# Designing a nanobody against a DUF4410 domain-containing protein

Target, a DUF4410 domain-containing protein from Betaproteobacteria: MKKNICLMLVMLLAVAGCETMPKQTKSALELQSIQSKEFETSKKVAFAAVLSVLQDVGYTVLSANLDTGLITAKSPTKAGFQLFVGQTMEDIKATAFIEEIVTNRAKVRINLVSSKETSSGHGMKGGYEMPIETPEIYQDIFAKVQQGIFVRKNTQ

Starting nanobody, numbered sequentially along its chain: QVQLVESGGGLVQAGGSLRLSCAASRRLSDNYAVAWFRQAPGKEREFVAKITLSTGSTTYGDSVKGRFTISRDNAEYLVYLQMDSLKPEDTAVYYCAASKSFLGFDSSGFYDYWGQGTQVTVSS

This is the structural model for those sequences.
């Protein structure tokens, strides 16, 4: 009886204590708020600007579909080694969704997920993915998108 | 092919201040971010601060927030780390790093160029 109680407590503590660092600290609504911005432009111009920004920062575009308004991209993969973990690979996966709310007003949402994969000496793979919750990163992206929109409107 | 050179390290008493400088061998484009990392003996490299060159936006590690300030010179390619209210636990080699993409802000693996480091020692 005491053994079963200890095992249940260990499992409960393991579940409660098995949080990876960093952990997500924002609600889904808060995260969506910092990841979204509206621009005074068409869907087509906003889509092109977002695509250009992702390429300018060195991301590889994996898919881009104007009709759905979806872009997927990833950063270059960075390989490393971490003692007691093994070989590591890190990248950032980006998903952008561009929709036209009304004529000449497009909404852009950009989801950034930091991804880390590990490979142990016995072939097992591990890892985690965490959304990037730093508002400044999204603000910096949107500043570049606005600049790209301005350029395209003034040269097209 | 960017070379980064740190300067301004040294010995300072606890509660004191230092300003580190990072000089780039050429002007960096707006897509770049510049960051400071630090590494104490036997510890992993720790993120200190980052500045995004296009916007001037700054981000800080939790252990230095409110005490350290990252900034850049006007149109020049100098980046500074002002370190105030220094503590013995701030003792480390401080590295300037630059990334071609500002998106990987606190992971050392996303920084493409590194300086040789400058020693900061805070005595108690």
């Amino acid at each position: 009886m005491k053994k079963n109680i200890c095992l249940m407590l260990v499992m409960l503590l393991a579940v409660a204590g098995c949080e990876t660092m960093p952990k997500q600290t924002k609600s889904a609504l808060e995260l969506q708020s910092i990841q979204s911005k509206e621009f005074e432009t068409s869907k087509k111009v906003a889509f092109a600007a977002v695509l250009s920004v992702l390429q300018d920062v060195g991301y590889t575009v994996l898919s881009a579909n104007l009709d759905t308004g979806l872009i997927t991209a990833k950063s270059p993969t960075k390989a490393g080694f971490q003692l007691f973990v093994g070989q590591t690979m890190e990248d950032i996966k980006a998903t952008a969704f561009i929709e036209e709310i009304v004529t000449n007003r497009a909404k852009v949402r950009i989801n950034l997920v930091s991804s880390k994969e590990t490979s142990s000496g016995h072939g097992m793979k591990g890892g985690y993915e965490m959304p990037i919750e730093t508002p400044e990163i999204y603000q910096d992206i949107f500043a570049k998108v606005q600049q790209g929109i301005f350029v395209r409107k003034n040269t097209q | 092919q960017v070379q980064l050179v740190e300067s301004g390290g040294g010995l300072v008493q606890a509660g004191g201040s230092l300003r580190l400088s990072c000089a780039a061998s050429r002007r960096l484009s707006d897509n770049y971010a510049v960051a400071w990392f630090r590494q104490a003996p036997g510890k992993e490299r720790e993120f200190v601060a980052k500045i995004t060159l296009s916007t001037g936006s700054t981000t800080y590690g939790d252990s230095v927030k409110g005490r350290f300030t990252i900034s850049r010179d006007n149109a020049e390619y100098l980046v500074y780390l002002q370190m105030d209210s220094l503590k013995p636990e701030d003792t480390a080699v401080y590295y300037c790093a630059a990334s071609k993409s500002f998106l990987g802000f606190d992971s050392s693996g996303f920084y493409d160029y590194w300086g040789q480091g400058t020693q900061v020692t805070v005595s108690s």

All structures and binding outcomes here were computed, and none was tested experimentally.

## Round 1

The changes N31T and S54L probably left the binder holding the target less tightly. In the parent, the starting design, Asn31 in CDR1 hydrogen-bonded to the target's helical Lys144, which Ser54 in CDR2 just grazed. The variant had no reliable pose, so neither change could be singled out. The parent was kept.

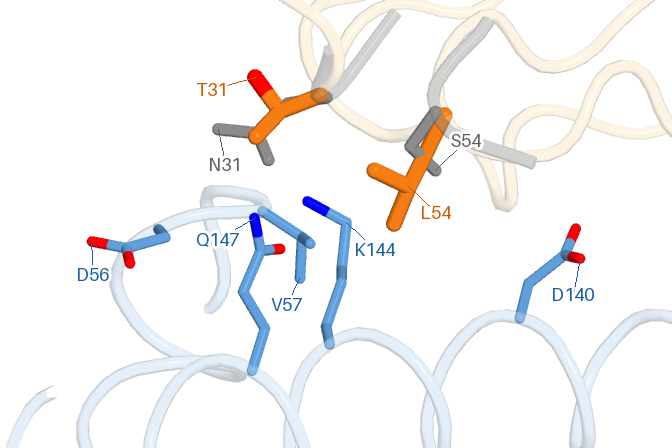
N31T and S54L near target Asp56, Asp140 and Lys144, with old side chains gray, new ones orange and target residues blue. The close-ups each come from a single predicted structure, whose polar contacts are dashed; only those that persist from model to model count as bonds in the text.

## Round 2

The N31T, T52S and G104A variant was predicted to bind far more tightly than the parent. Thr31 traded the hydrogen bond with target Lys144 for packing against target Asp56, while the neighboring binder Asp30 gained a salt bridge to that lysine. In CDR2, Ser52 kept threonine's hydrogen bond to target Asp140 but lost its packing. In CDR3, Ala104 brushed target Ile137, where glycine had made no steady contact.

The new charge pair plausibly helped, though no single change could take the credit. All three were carried forward.

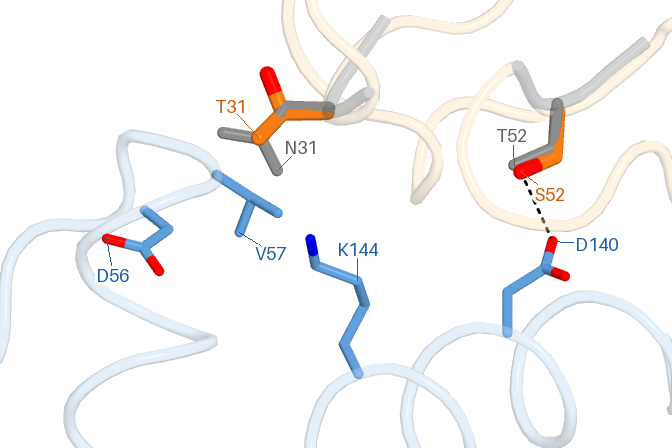
N31T and T52S with target Asp56, Val57, Asp140 and Lys144.

## Round 3

The computed verdict on S54I was a large loss of binding. Ser54 had lightly touched target Asp140 and Lys144. Isoleucine packed against the lysine, and binder Phe102 gained contact with target Val53. However, the binder lost Asp30's salt bridge and Ser57's hydrogen bond to Asp140. In this setting, the added packing apparently did not repay the polar contacts. The parent stayed.

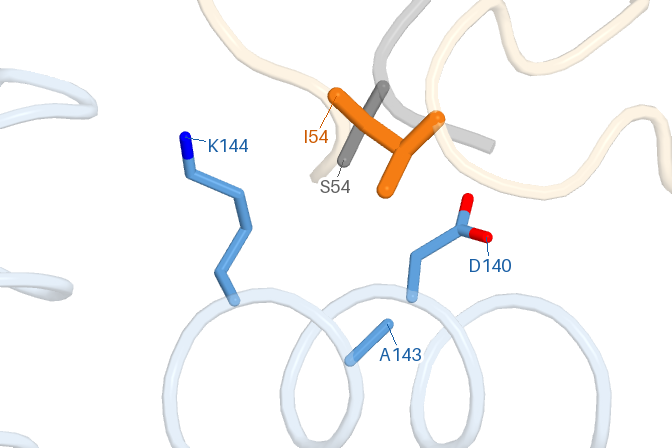
S54I beside target Asp140, Ala143 and Lys144.

## Round 4

The binder was changed by F102Y and L103Y, and a severe impairment of binding was predicted. In the parent's CDR3, Phe102 lay against target Val57, Asp140, Ile141 and Lys144, and Leu103 against target Val57, Tyr59 and Ile141. No dependable pose emerged for the variant. Two hydroxyls and extra bulk may have suited this largely hydrophobic patch poorly. Neither change was kept.

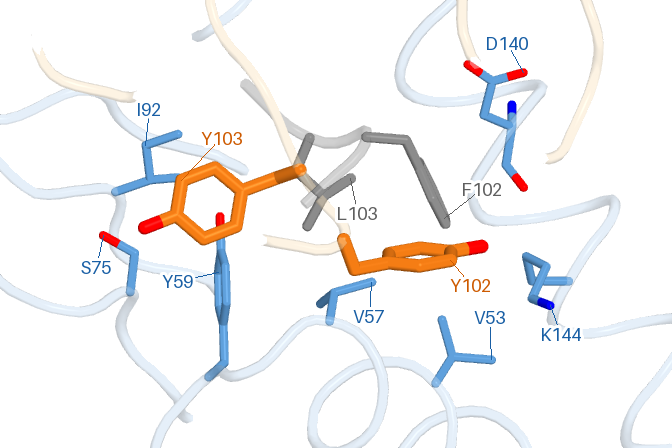
F102Y and L103Y laid onto the parent's pose, near target Val53, Val57, Tyr59, Asp140 and Lys144.

## Round 5

According to the model, D30S, S107T and F110M likely weakened binding greatly. Ser30 only grazed target Lys144, without aspartate's salt bridge. In CDR3, Thr107 lost serine's hydrogen bond to target Glu90. Phe110 had covered the target's strand residues Glu90, Asp91 and Ile92, whereas methionine missed Asp91. Binder Ser57 also came away from target Glu136. With several contacts weakened together, the cost could not be apportioned. The parent was retained.

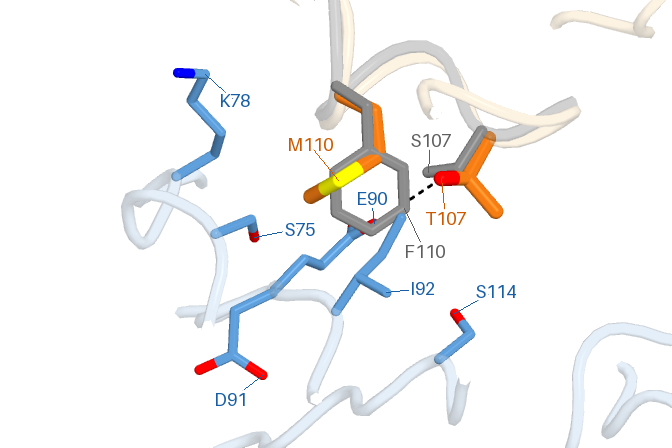
F110M and S107T with target Lys78, Glu90, Asp91 and Ile92.

## Round 6

Together, S54A, A104S and F110P probably left the binder attached far more weakly. The parent's Ser54 and Ala104 made only glancing contacts, but its Phe110 rested on the target's strand from Glu90 to Ile92. Proline offers no aromatic face and restricts the backbone, making it a reasonable suspect, although the variant gave no trustworthy pose to inspect. All three were dropped.

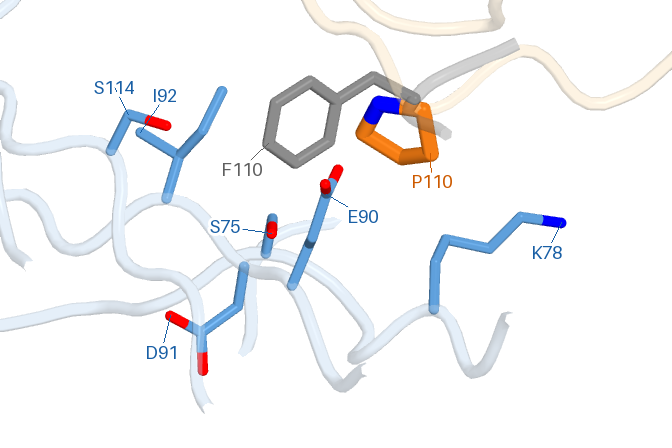
F110P laid onto the parent's pose, near target Lys78, Glu90, Asp91 and Ile92.

## Round 7

The T59R and S107G variant was expected to bind much less tightly than the parent. Binder Thr59 in CDR2 had skimmed target Thr134 and Glu136, and Ser107 had hydrogen-bonded to target Glu90. Glycine removed that hydroxyl. Arginine could in principle pair with Glu136, but the model settled on no convincing pose. The parent stood.

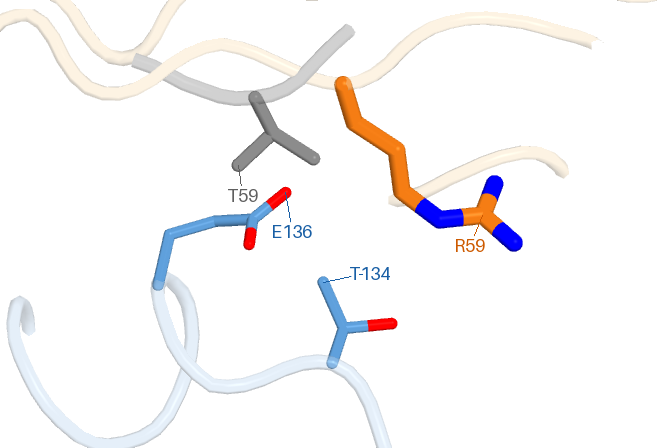
T59R near target Thr134 and Glu136.

## Round 8

For D112G, the predicted effect on binding was a large loss. Binder Asp112 in CDR3 had formed a salt bridge with Lys78 on a target strand. Glycine made no lasting contact, and binder Ser57 lost its packing on target Glu136. This single change suggested that the charge pair mattered, though glycine may also have loosened the loop. Asp112 was kept.

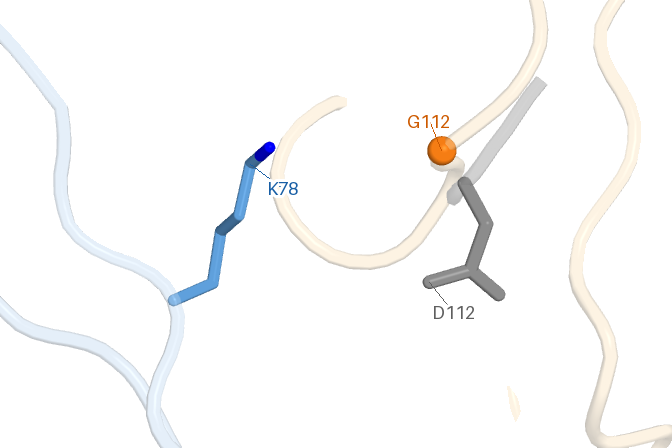
D112G beside target Lys78.

## Round 9

The binder received L103E, and its modelled binding fell sharply. Leu103 had nestled against target Val57, Tyr59 and Ile141, while the variant could not be placed with confidence. Burying a carboxylate among such residues would mean stripping away its water without supplying an opposite charge, a likely reason for the result. Leucine stayed.

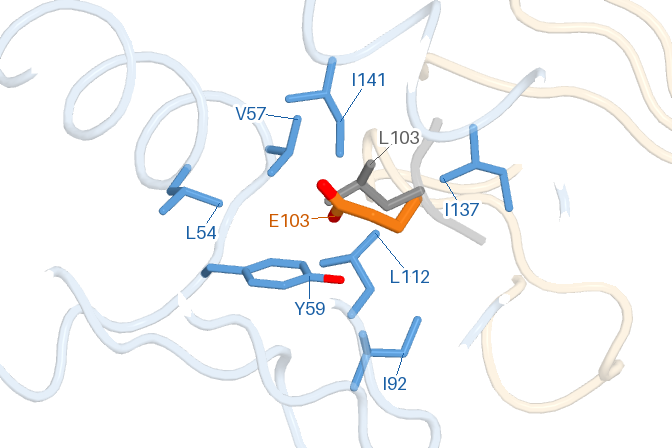
L103E laid onto the parent's pose, among target Val57, Tyr59, Ile92, Ile137 and Ile141.

## Round 10

By the model's estimate, G109A likely enhanced binding. Like glycine, alanine at this CDR3 position only brushed target Lys78 and Glu90, but the adjacent binder Phe110 now packed against Lys78 too. Alanine narrows the backbone's options, so it may have steadied the loop and seated the ring better. This variant became the parent.

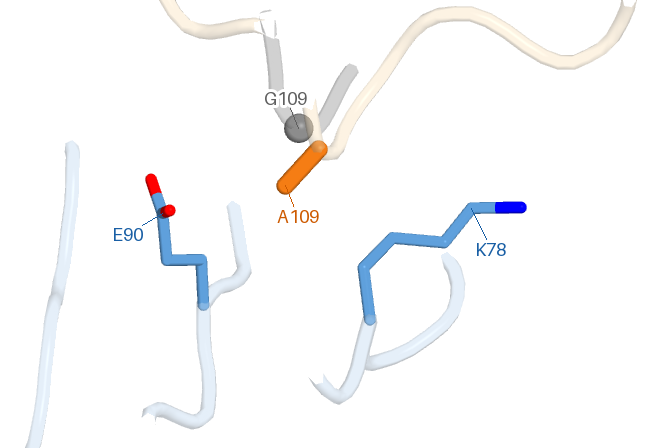
G109A near target Lys78 and Glu90.

## Round 11

F110M alone probably left the binder with a far weaker hold. The parent's Phe110 spanned target Lys78, Glu90, Asp91 and Ile92, and the methionine variant had no reliable pose. This isolated one of the changes from round 5 and suggested that a flexible hydrophobic chain was a poor substitute for the broad, rigid ring. Phe110 was retained.

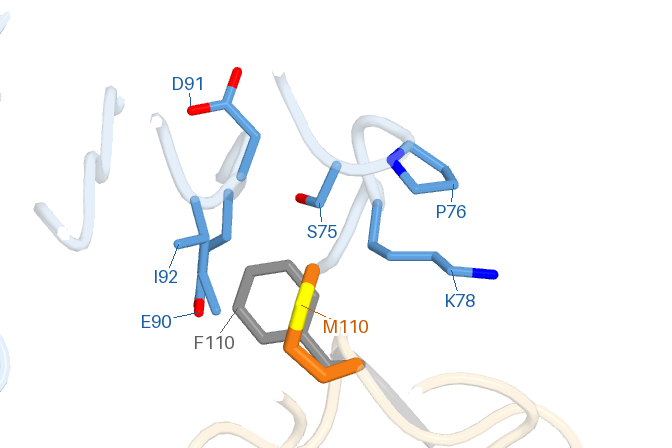
F110M with target Lys78, Glu90, Asp91 and Ile92.

## Round 12

The S54I variant of the current parent was predicted to bind less tightly. Serine and isoleucine both packed on target Lys144, and binder Ala109 gained packing on target Lys78. As in round 3, the binder lost Asp30's salt bridge and Ser57's hydrogen bond to target Asp140, and this time Thr31 also left target Asp56. The branched side chain seemed to unsettle its neighbors. The parent was kept.

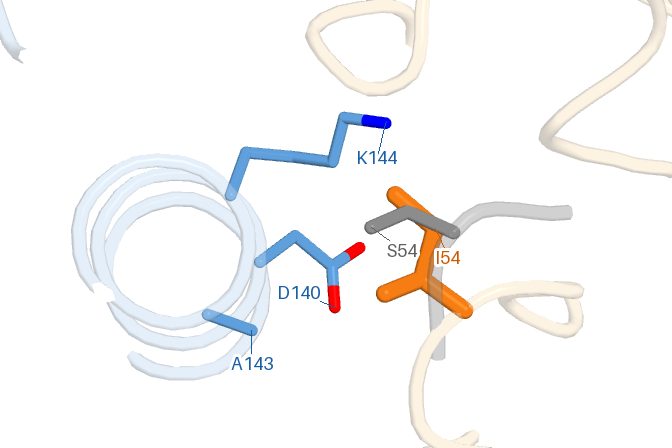
S54I near target Asp140, Ala143 and Lys144.

## Round 13

The computed call for S54I with K100E was a gain in binding. Ile54 extended serine's packing on target Lys144 to Asp140, and binder Phe102 reached target Val53. The binder gave up Thr31's packing on target Asp56, along with Thr55's packing and Ser57's hydrogen bond at Asp140, but Asp30's salt bridge survived.

Since S54I alone had hurt this same parent, K100E made the difference in the presence of Ile54. Yet neither lysine nor glutamate at this CDR3 position touched the target steadily, so its effect was presumably indirect, perhaps through charge or loop shape. Both changes were carried forward.

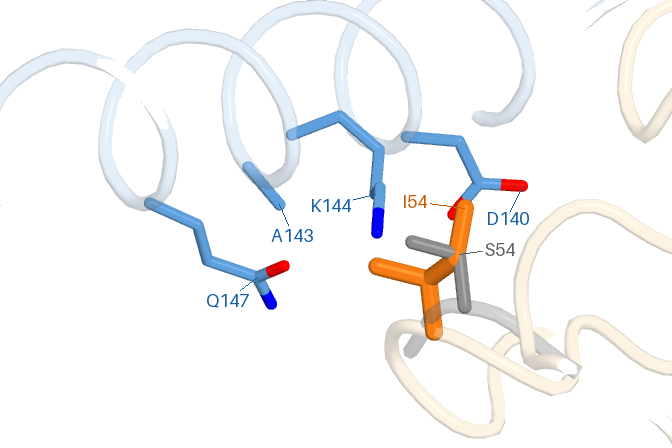
S54I with target Asp140, Ala143, Lys144 and Gln147.

## Round 14

The binder was changed by T58Q, with no net effect on predicted binding. Threonine and glutamine at this CDR2 position both merely skimmed target Glu136, so the longer side chain apparently found nothing more to use. The parent stayed.

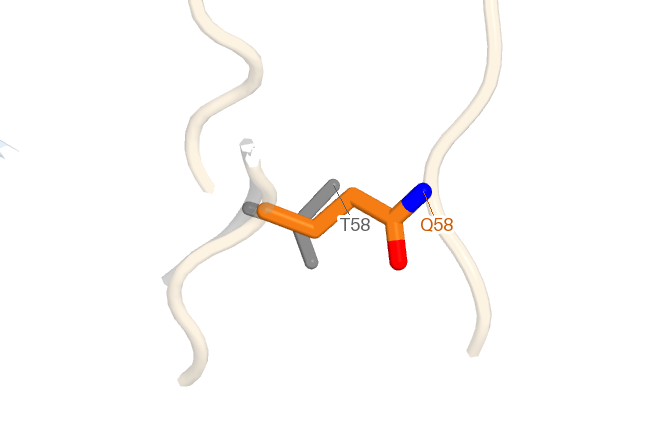
T58Q, with no target residue close enough to be drawn.

## Round 15

From what the model showed, S57H likely made little difference to binding. Binder Ser57 had packed against target Glu136. Histidine kept that contact and added packing and a hydrogen bond with target Gln139, while binder Thr55 regained packing on target Asp140. The richer contacts did not explain the flat result, and the change was not adopted.

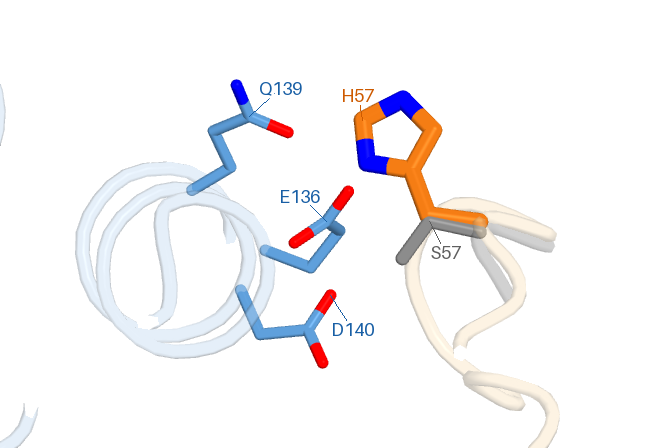
S57H with target Glu136, Gln139 and Asp140.

## Round 16

F102L probably left the binder gripping the target much less tightly. Leucine still met target Val57, Asp140 and Ile141, but lacked phenylalanine's contacts with Val53 and Lys144. Binder Asp30 also lost its salt bridge. New packing by binder Thr55 on target Asp140 and Leu103 on target Ile92 did not compensate. The site seemed to need the ring's full reach, and Phe102 was kept.

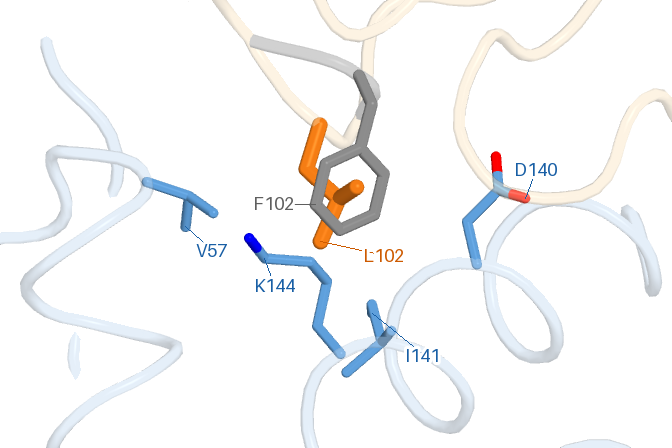
F102L near target Val57, Asp140, Ile141 and Lys144, with the parent laid onto the variant's pose.

## Round 17

The D106V, A109G and F110Y variant was expected to bind far less tightly than the parent. Neither aspartate nor valine at CDR3 position 106 made steady target contact, and Gly109 grazed target Lys78 and Glu90 as alanine had. Tyr110 preserved the ring's packing and added hydrogen bonds to the backbone of target Glu90, Asp91 and Ile92.

These contacts did not account for the loss. Undoing round 10 may have contributed, but tyrosine and valine were never tried separately. The parent was retained.

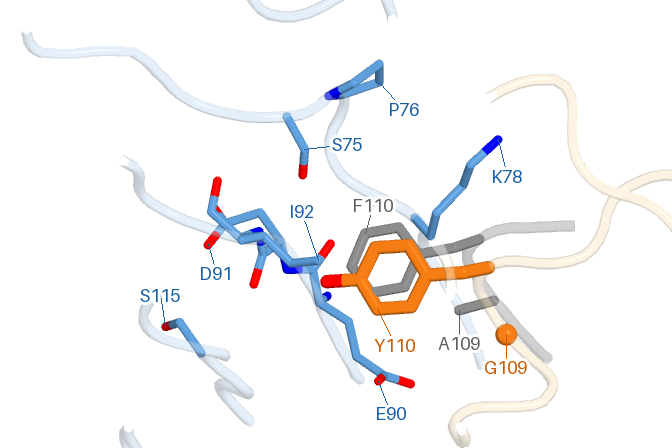
F110Y and A109G with target Lys78, Glu90, Asp91 and Ile92.

## The best design and what the target favors

The best design came from round 13 and carried N31T, T52S, S54I, K100E, G104A and G109A. It was predicted to bind far more tightly than the start, with a confidently modelled interface.

Final sequence: QVQLVESGGGLVQAGGSLRLSCAASRRLSDTYAVAWFRQAPGKEREFVAKISLITGSTTYGDSVKGRFTISRDNAEYLVYLQMDSLKPEDTAVYYCAASESFLAFDSSAFYDYWGQGTQVTVSS

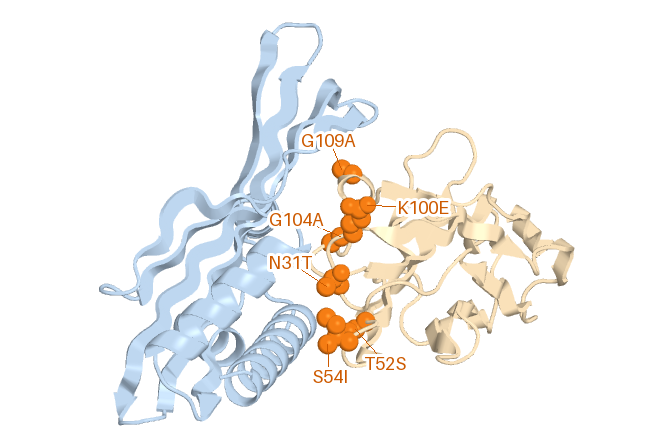
The final complex, with the target pale blue, the binder pale orange and side chains that differ from the start as orange spheres.

The predictions favored a hydrophobic CDR3 core: Phe102 against target Val53, Val57 and Ile141, Leu103 against target Tyr59 and Ile141, and Phe110 across target Lys78 and Glu90 to Ile92. Binder Phe105 added packing on target Ile137, and framework Glu44 contacted target Gln82 and Leu83, though neither was varied.

Around that core, the models favored acidic side chains facing the target's lysines, with Asp30 at Lys144 and Asp112 at Lys78. Small hydroxyl-bearing residues met its acids, with Ser52 and Thr55 at Asp140 and Ser107 at Glu90. Alanine was preferred to glycine at binder position 109, Ile54 paid off only alongside Glu100, and binder positions 57 and 58 tolerated the larger residues tried.

The predictions argued against replacing Phe102 or Phe110 with nonaromatic side chains, putting a charge at position 103, doubling up tyrosines at 102 and 103, or removing Asp112. Extra packing or hydrogen bonds did not by themselves improve predicted binding, particularly when an existing salt bridge was lost.